# Side-chain replacements in a nanobody against an SgcJ/EcaC family oxidoreductase

The target was an SgcJ/EcaC family oxidoreductase from Alphaproteobacteria.

Target sequence: MSAQEDIAKANAEFGAAFAAGNAEGVANCYTENGWFMVPGAPTLKGREAITAGFQGLMDSGITAAALKTDELEDLGDTAIETGEYILYAGDDIADQGRFMVNWKNIYGKWYLHRDIINSTVAAAE

Starting nanobody, numbered sequentially along the chain: QVQLVESGGGSVQPGESLRLSCQASGRTISNFFMAWYRQAPGKQRELVARITTDDSAYYGDSAWGRFTISRDNTRNTVYLQMTSLNVEDTAVYYCNGVDFDAQKDGRVAQYWGRGTQVTVSS

In silico complex, binder last:
Amino acid sequence: MSAQEDIAKANAEFGAAFAAGNAEGVANCYTENGWFMVPGAPTLKGREAITAGFQGLMDSGITAAALKTDELEDLGDTAIETGEYILYAGDDIADQGRFMVNWKNIYGKWYLHRDIINSTVAAAE
Amino acid sequence: QVQLVESGGGSVQPGESLRLSCQASGRTISNFFMAWYRQAPGKQRELVARITTDDSAYYGDSAWGRFTISRDNTRNTVYLQMTSLNVEDTAVYYCNGVDFDAQKDGRVAQYWGRGTQVTVSS
């Protein structure tokens, strides 16, 4: 199975955990020392901080995150993904934008290692 | 102009199956997220299923294990296979598309169908 297929599955696991309201499950998609970088906030480092960040999004009414891969550069045990995201609040799009993720393959499984997002909507929240 | 037209709704008895179709026109849906939502009388519209551009599928709690979303980009159509239907599945079902190749007011374009009625009654 290619890195592209495996990372698509990893992104689907991320989305499923988010839709289930499982902030810890979302954070477990990252490496133990992963970073999640969002506009206007300090970098969330490590799974505990990342869990709290996604729990905060869920508590604010965000019900799903859907991801679209635009490009994947396979570099062996690492990969660079550029893509777009949608954050849903029920049937509404609450936020959208672009992301870049540096992935790591650890013992045959792909994890988000460095994840940065850039919202393309004006400061609506 | 993008149009989404649902079909396949109707009246069935509990335990039966239905397959809904959503025919898209105006643009190809290969770069869309497609979804089915439903709205029962007196309730808010809720997600039933979503399929991304790479065919990853996500299901709402009420649909999990009973419904399957799929798409056929060559026919520009999205499907919802519903099995083991019960009375709580009675609703208007809406097709939704999010078009990553189009923007309106700095946001991706979103399209809704007019809905198709599904009624489950004994």

All structures and outcomes were computational predictions, not measurements.

## Trial 1: S56E

Glutamate replaced S56 in the binder's CDR2, which had grazed target A8 and A12. The model indicated that S56E likely enhanced binding, and this variant became the baseline. E56 lay against target A8, K9 and A12, while binder Y58 gained a hydrogen bond to the backbone of target A65. The longer side chain probably reached the target helix better, and its charge may have suited K9.

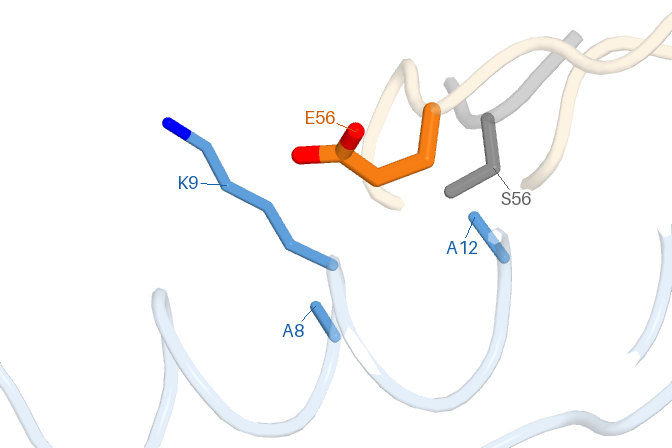
S56E beside target A8, K9 and A12, with the old side chain gray, the new one orange and target residues blue. Each close-up shows one of several predicted models, with close polar atoms joined by dashes; the description keeps to bonds found in a majority of the models.

## Trial 2: R50V

Valine replaced CDR2 residue R50, which had rested on target Y88. R50V was likely a major setback. The variant could not be placed reliably on the target, so no contacts were available to explain the result.

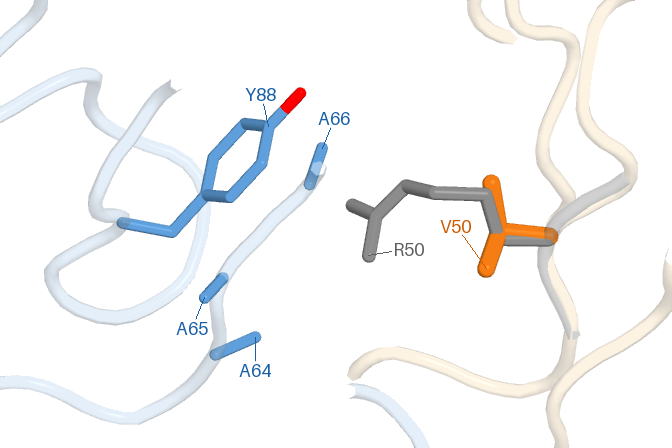
R50V laid onto the earlier design's pose, with target A64, A65, A66 and Y88.

## Trial 3: E56L and Y58S

Both replacements fell in CDR2. E56 had contacted target A8, K9 and A12, while Y58 had covered target G15, A16 and A19 and hydrogen-bonded to the A65 backbone. With E56L and Y58S on the binder, predicted affinity fell far below the baseline. L56 still met target A8 and A12, but S58 made no stable contact. Removing the ring from this surface of small helical residues was a plausible cause, although neither replacement was tested alone.

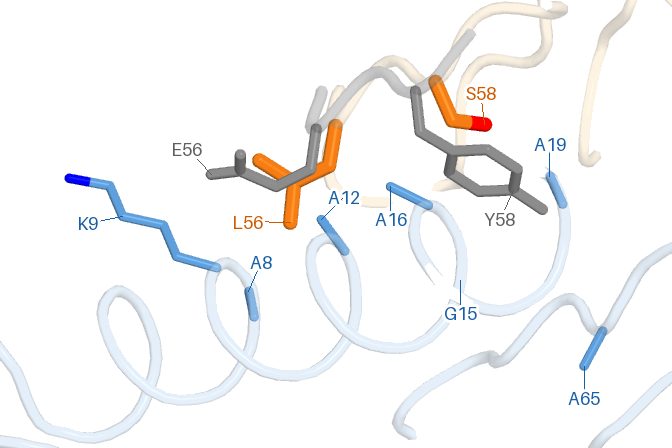
E56L and Y58S with target A8, K9, A12, G15, A16, A19 and A65.

## Trial 4: Q103R and R107K

In CDR3, Q103 had lacked a consistent target partner, and R107 had touched target V121. Modelled binding moved upward after Q103R and R107K, and both were carried forward. R103 brushed target E84 and Q96, while binder K107 and Q110 formed hydrogen bonds to the backbones of target I93 and D91, respectively. These bonds, or the positive charge near E84, may have helped, but their contributions could not be separated.

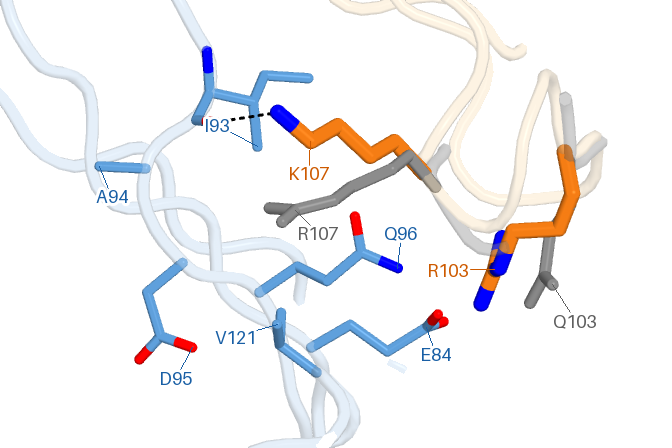
Q103R and R107K with target E84, I93, Q96 and V121.

## Trial 5: Y59R and F100Y

CDR2 residue Y59 had made no lasting contact, whereas CDR3 residue F100 had lain across target K68, E84, Y85 and I86. Together, Y59R and F100Y were predicted to be highly detrimental. R59 only skimmed target A16 and A19. Y100 hydrogen-bonded to the backbone of target A66 but left Y85, and binder Q110 lost its bond to target D91. The added hydroxyl may have displaced CDR3, though the arginine could also have been responsible.

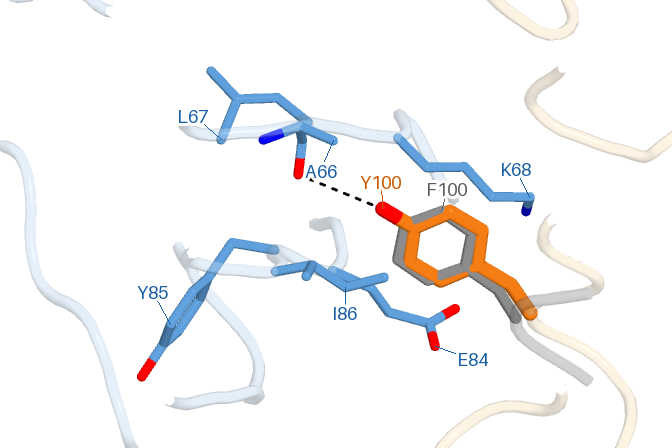
F100Y with target A66, K68, E84, Y85 and I86.

## Trial 6: R50Y

Tyrosine took the place of binder R50, the neighbor of target Y88. According to the model, R50Y likely diminished binding greatly. No dependable binding geometry emerged, leaving the cause unresolved.

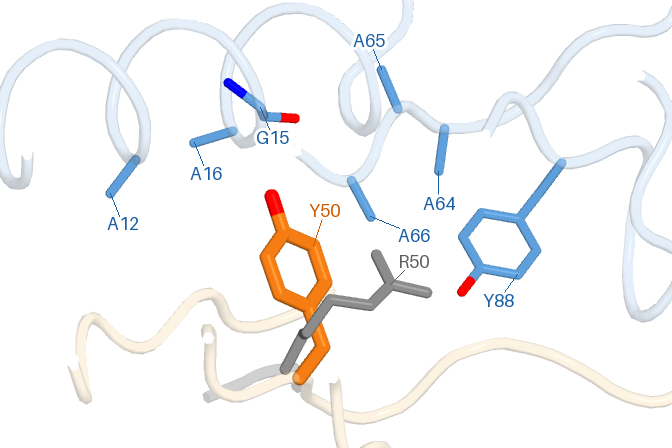
R50Y with target A12, G15, A16, A64, A65, A66 and Y88.

## Trial 7: F33I and E56M

F33 in CDR1 had covered target strand residues A66, L67 and K68, and binder E56 had met target A8 and K9. Combining F33I with E56M was likely a large setback. I33 retained only target A66, whereas M56 reached target A8, K9 and A12. Reduced coverage of the strand, loss of the negative charge near K9, or both could have accounted for the decline.

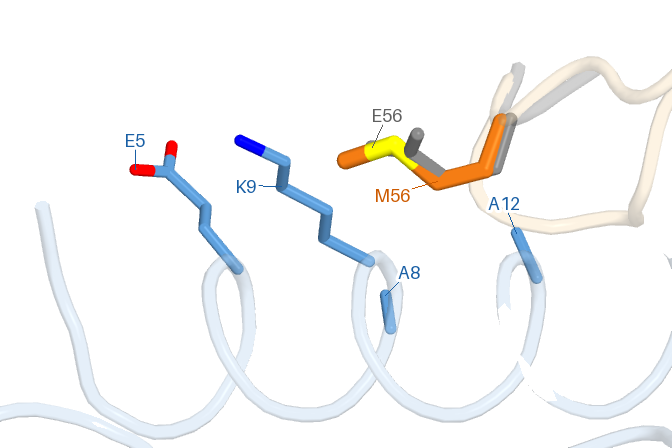
E56M with target E5, A8, K9 and A12.

## Trial 8: R50K and V98I

Binder R50 had leaned on target Y88, and V98 in CDR3 had lightly touched target I86 and Y88. In the variant carrying R50K and V98I, computed affinity decreased sharply from the baseline. Both replacements were chemically conservative, yet the complex was too uncertain to suggest a reason.

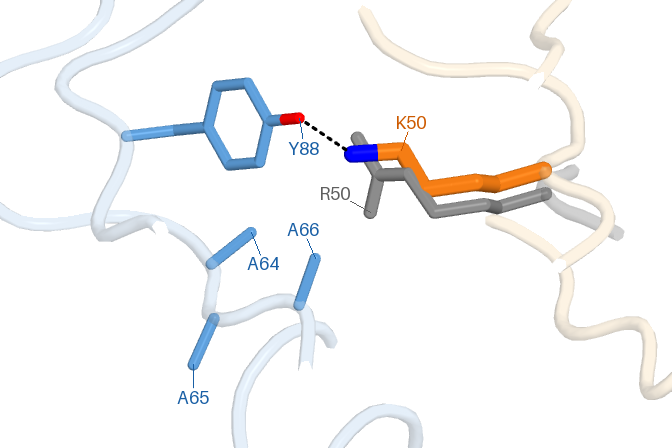
R50K with target A64, A65, A66 and Y88.

## Trial 9: Y58R and G106D

Binder Y58 had spanned target A12, G15, A16 and A19 and bonded to the A65 backbone. In CDR3, the backbone of G106 had hydrogen-bonded to target Q96. After Y58R and G106D, modelled binding moved steeply downward. R58 bonded to the backbone of target A12 and kept G15 and A16, but lost A19 and A65. D106 merely grazed target Q96 and T120. Losing either the flat ring or glycine's backbone freedom may have been costly.

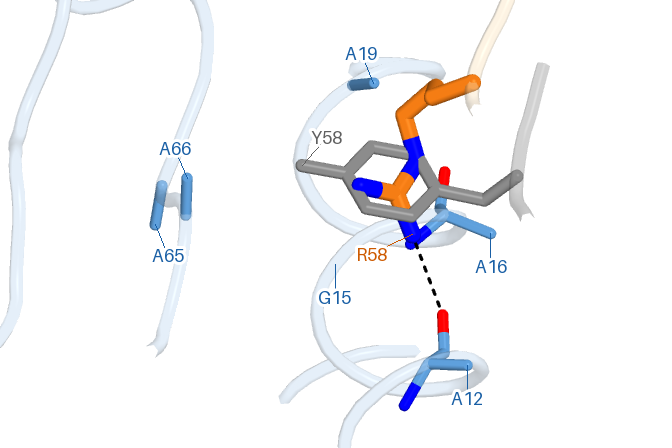
Y58R with target A12, G15, A16, A19 and A65.

## Trial 10: F33M

Methionine replaced binder F33, which had sat over target A66, L67 and K68. For predicted binding, F33M was detrimental. M33 kept A66 and L67 but not K68, and binder G106 and Q110 lost their hydrogen bonds, although E56 gained a salt bridge to target K9. A flexible chain probably covered the strand less effectively than a rigid ring.

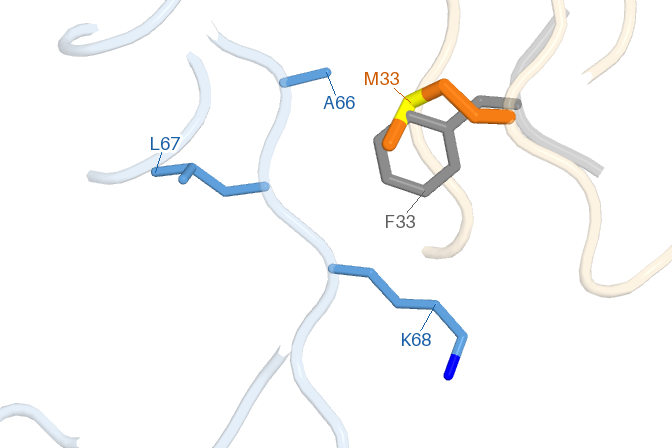
F33M with target A66, L67 and K68.

## Trial 11: V98T

Threonine replaced binder V98, which had made marginal contact with target I86 and Y88. The model suggested that V98T weakened binding severely. T98 nevertheless settled against I86 and hydrogen-bonded to Y88. Elsewhere, binder F100 lost target Y85 and binder G106 lost its bond to target Q96. The new hydrogen bond may not have repaid these losses and the cost of removing water from a hydroxyl.

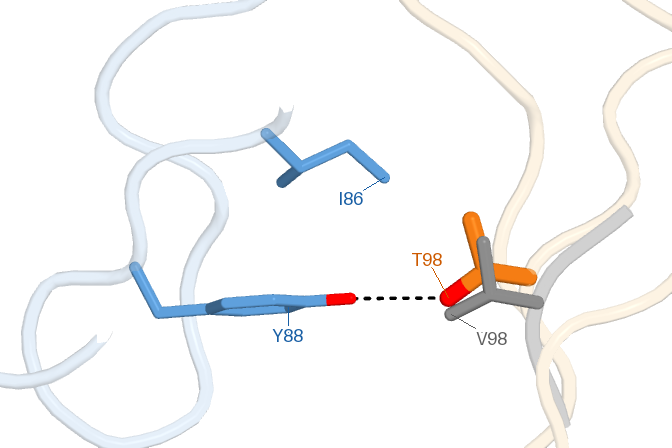
V98T with target I86 and Y88.

## Trial 12: D54Y

Tyrosine replaced CDR2 residue D54, which had touched target A8. D54Y was likely a setback. Y54 kept A8 and added packing and a hydrogen bond with target Q4, while binder Q110 lost its bond to target D91. The local contacts did not explain the decline, though the distant loss may have contributed.

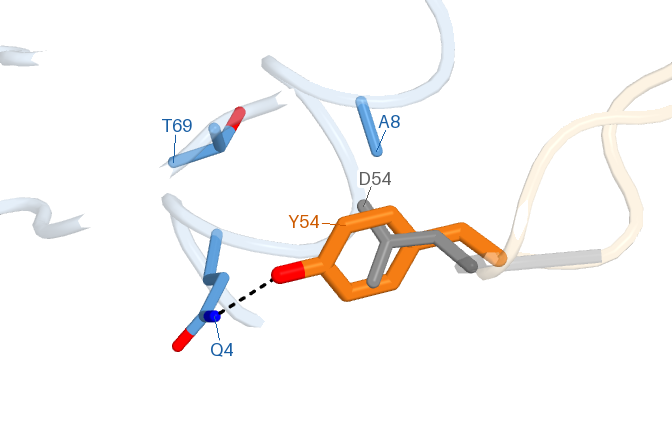
D54Y with target Q4, A8 and T69.

## Trial 13: Q110N

Asparagine replaced CDR3 residue Q110, which had lain against target I93 and hydrogen-bonded to the D91 backbone. With Q110N on the binder, expected affinity dropped far below the baseline. N110 kept I93 but lacked the hydrogen bond, and binder K107 lost its bond to target I93. One methylene shorter, the side chain probably could not reach D91.

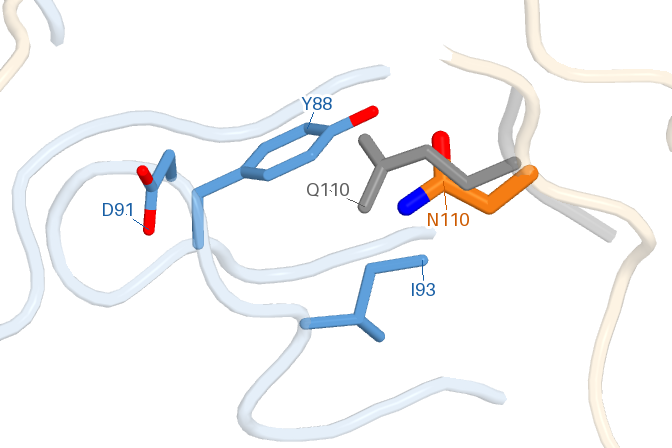
Q110N with target Y88, D91 and I93.

## Trial 14: R50V

Valine again replaced binder R50 beside target Y88, this time in a baseline containing Q103R and R107K. Modelled binding moved upward, and the replacement was retained. V50 still contacted Y88, but the nanobody shifted on the target. Binder F33 gained target I86, and framework Y37 gained target D92. Framework R45 exchanged its salt bridge with target D91 for a hydrogen bond to that residue's backbone, while binder D54 and E56 left target A8.

The contrast with trial 2 suggested that the CDR3 replacements let the binder accommodate valine in a new orientation, although variability between predictions could not be excluded.

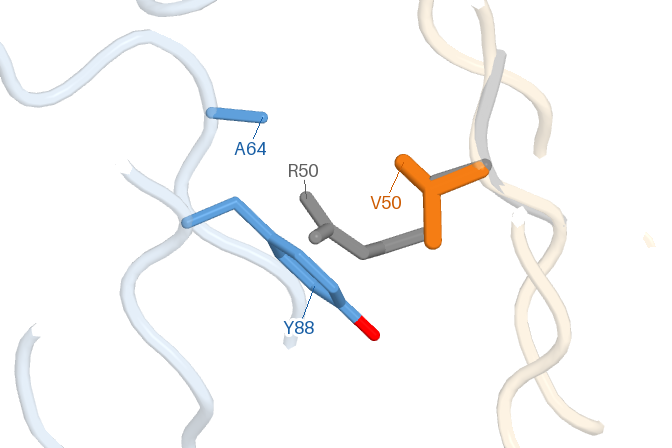
R50V with target A64 and Y88, with the old binder laid onto the new pose.

## Trial 15: F33I

Isoleucine replaced binder F33, which now covered target A66, L67, K68 and I86. F33I alone was computed to be detrimental to binding. I33 reached only A66, and the nanobody shifted, restoring CDR2 contacts with target A8 and K9 but pulling binder Y37 from target D91 and D92. The broad ring probably helped set the binder's orientation.

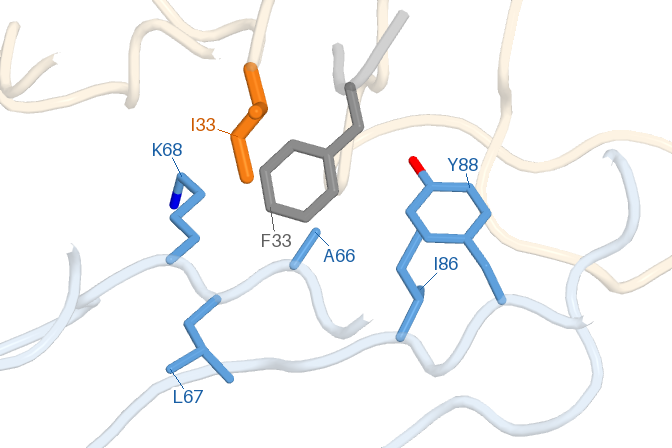
F33I with target A66, L67, K68, I86 and Y88.

## Final design and target preferences

The best design came from trial 14 and carried R50V, S56E, Q103R and R107K. It was predicted to bind far better than the starting nanobody, with a confidently modelled interface.

Final sequence: QVQLVESGGGSVQPGESLRLSCQASGRTISNFFMAWYRQAPGKQRELVAVITTDDEAYYGDSAWGRFTISRDNTRNTVYLQMTSLNVEDTAVYYCNGVDFDARKDGKVAQYWGRGTQVTVSS

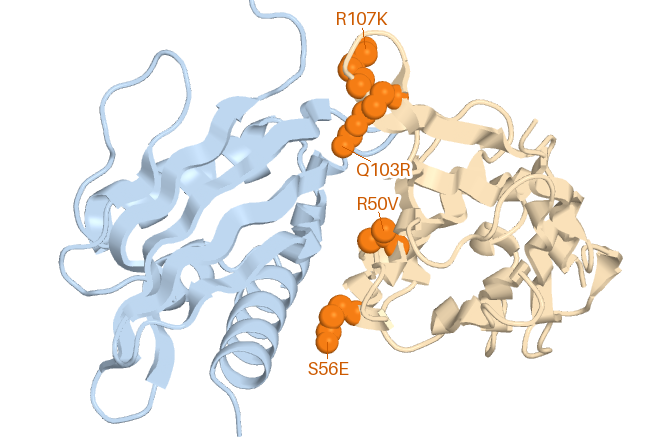
The final complex, with the target pale blue, the binder pale orange and side chains that differ from the start as orange spheres.

The predictions favored aromatic binder residues over the target's strands and helix: F33 on A66, L67, K68 and I86, F100 on K68, E84 and I86, and Y58 on G15, A16, A19 and A66. The evidence was strongest for F33, since Y58 and F100 were replaced only alongside other residues.

Around these rings, the model preferred nonpolar V98 beside target I86 and the full reach of Q110, which finally hydrogen-bonded to target D92. Glutamate at binder position 56 suited the helix better than serine. R103 and K107 were favored as a pair, with R103 forming a salt bridge to target E84 and K107 resting on target Q96. Framework Y37, R45 and L47 held the target's G90–D92 loop. Valine at binder position 50 was favored only with the CDR3 pair present, and tyrosine there fared badly.

The predictions argued against removing the ring at binder position 33, adding a hydroxyl at 98, shortening 110 or placing tyrosine at 54. A new hydrogen bond was not sufficient in itself, as several variants that gained one also lost established contacts and were predicted to bind less well.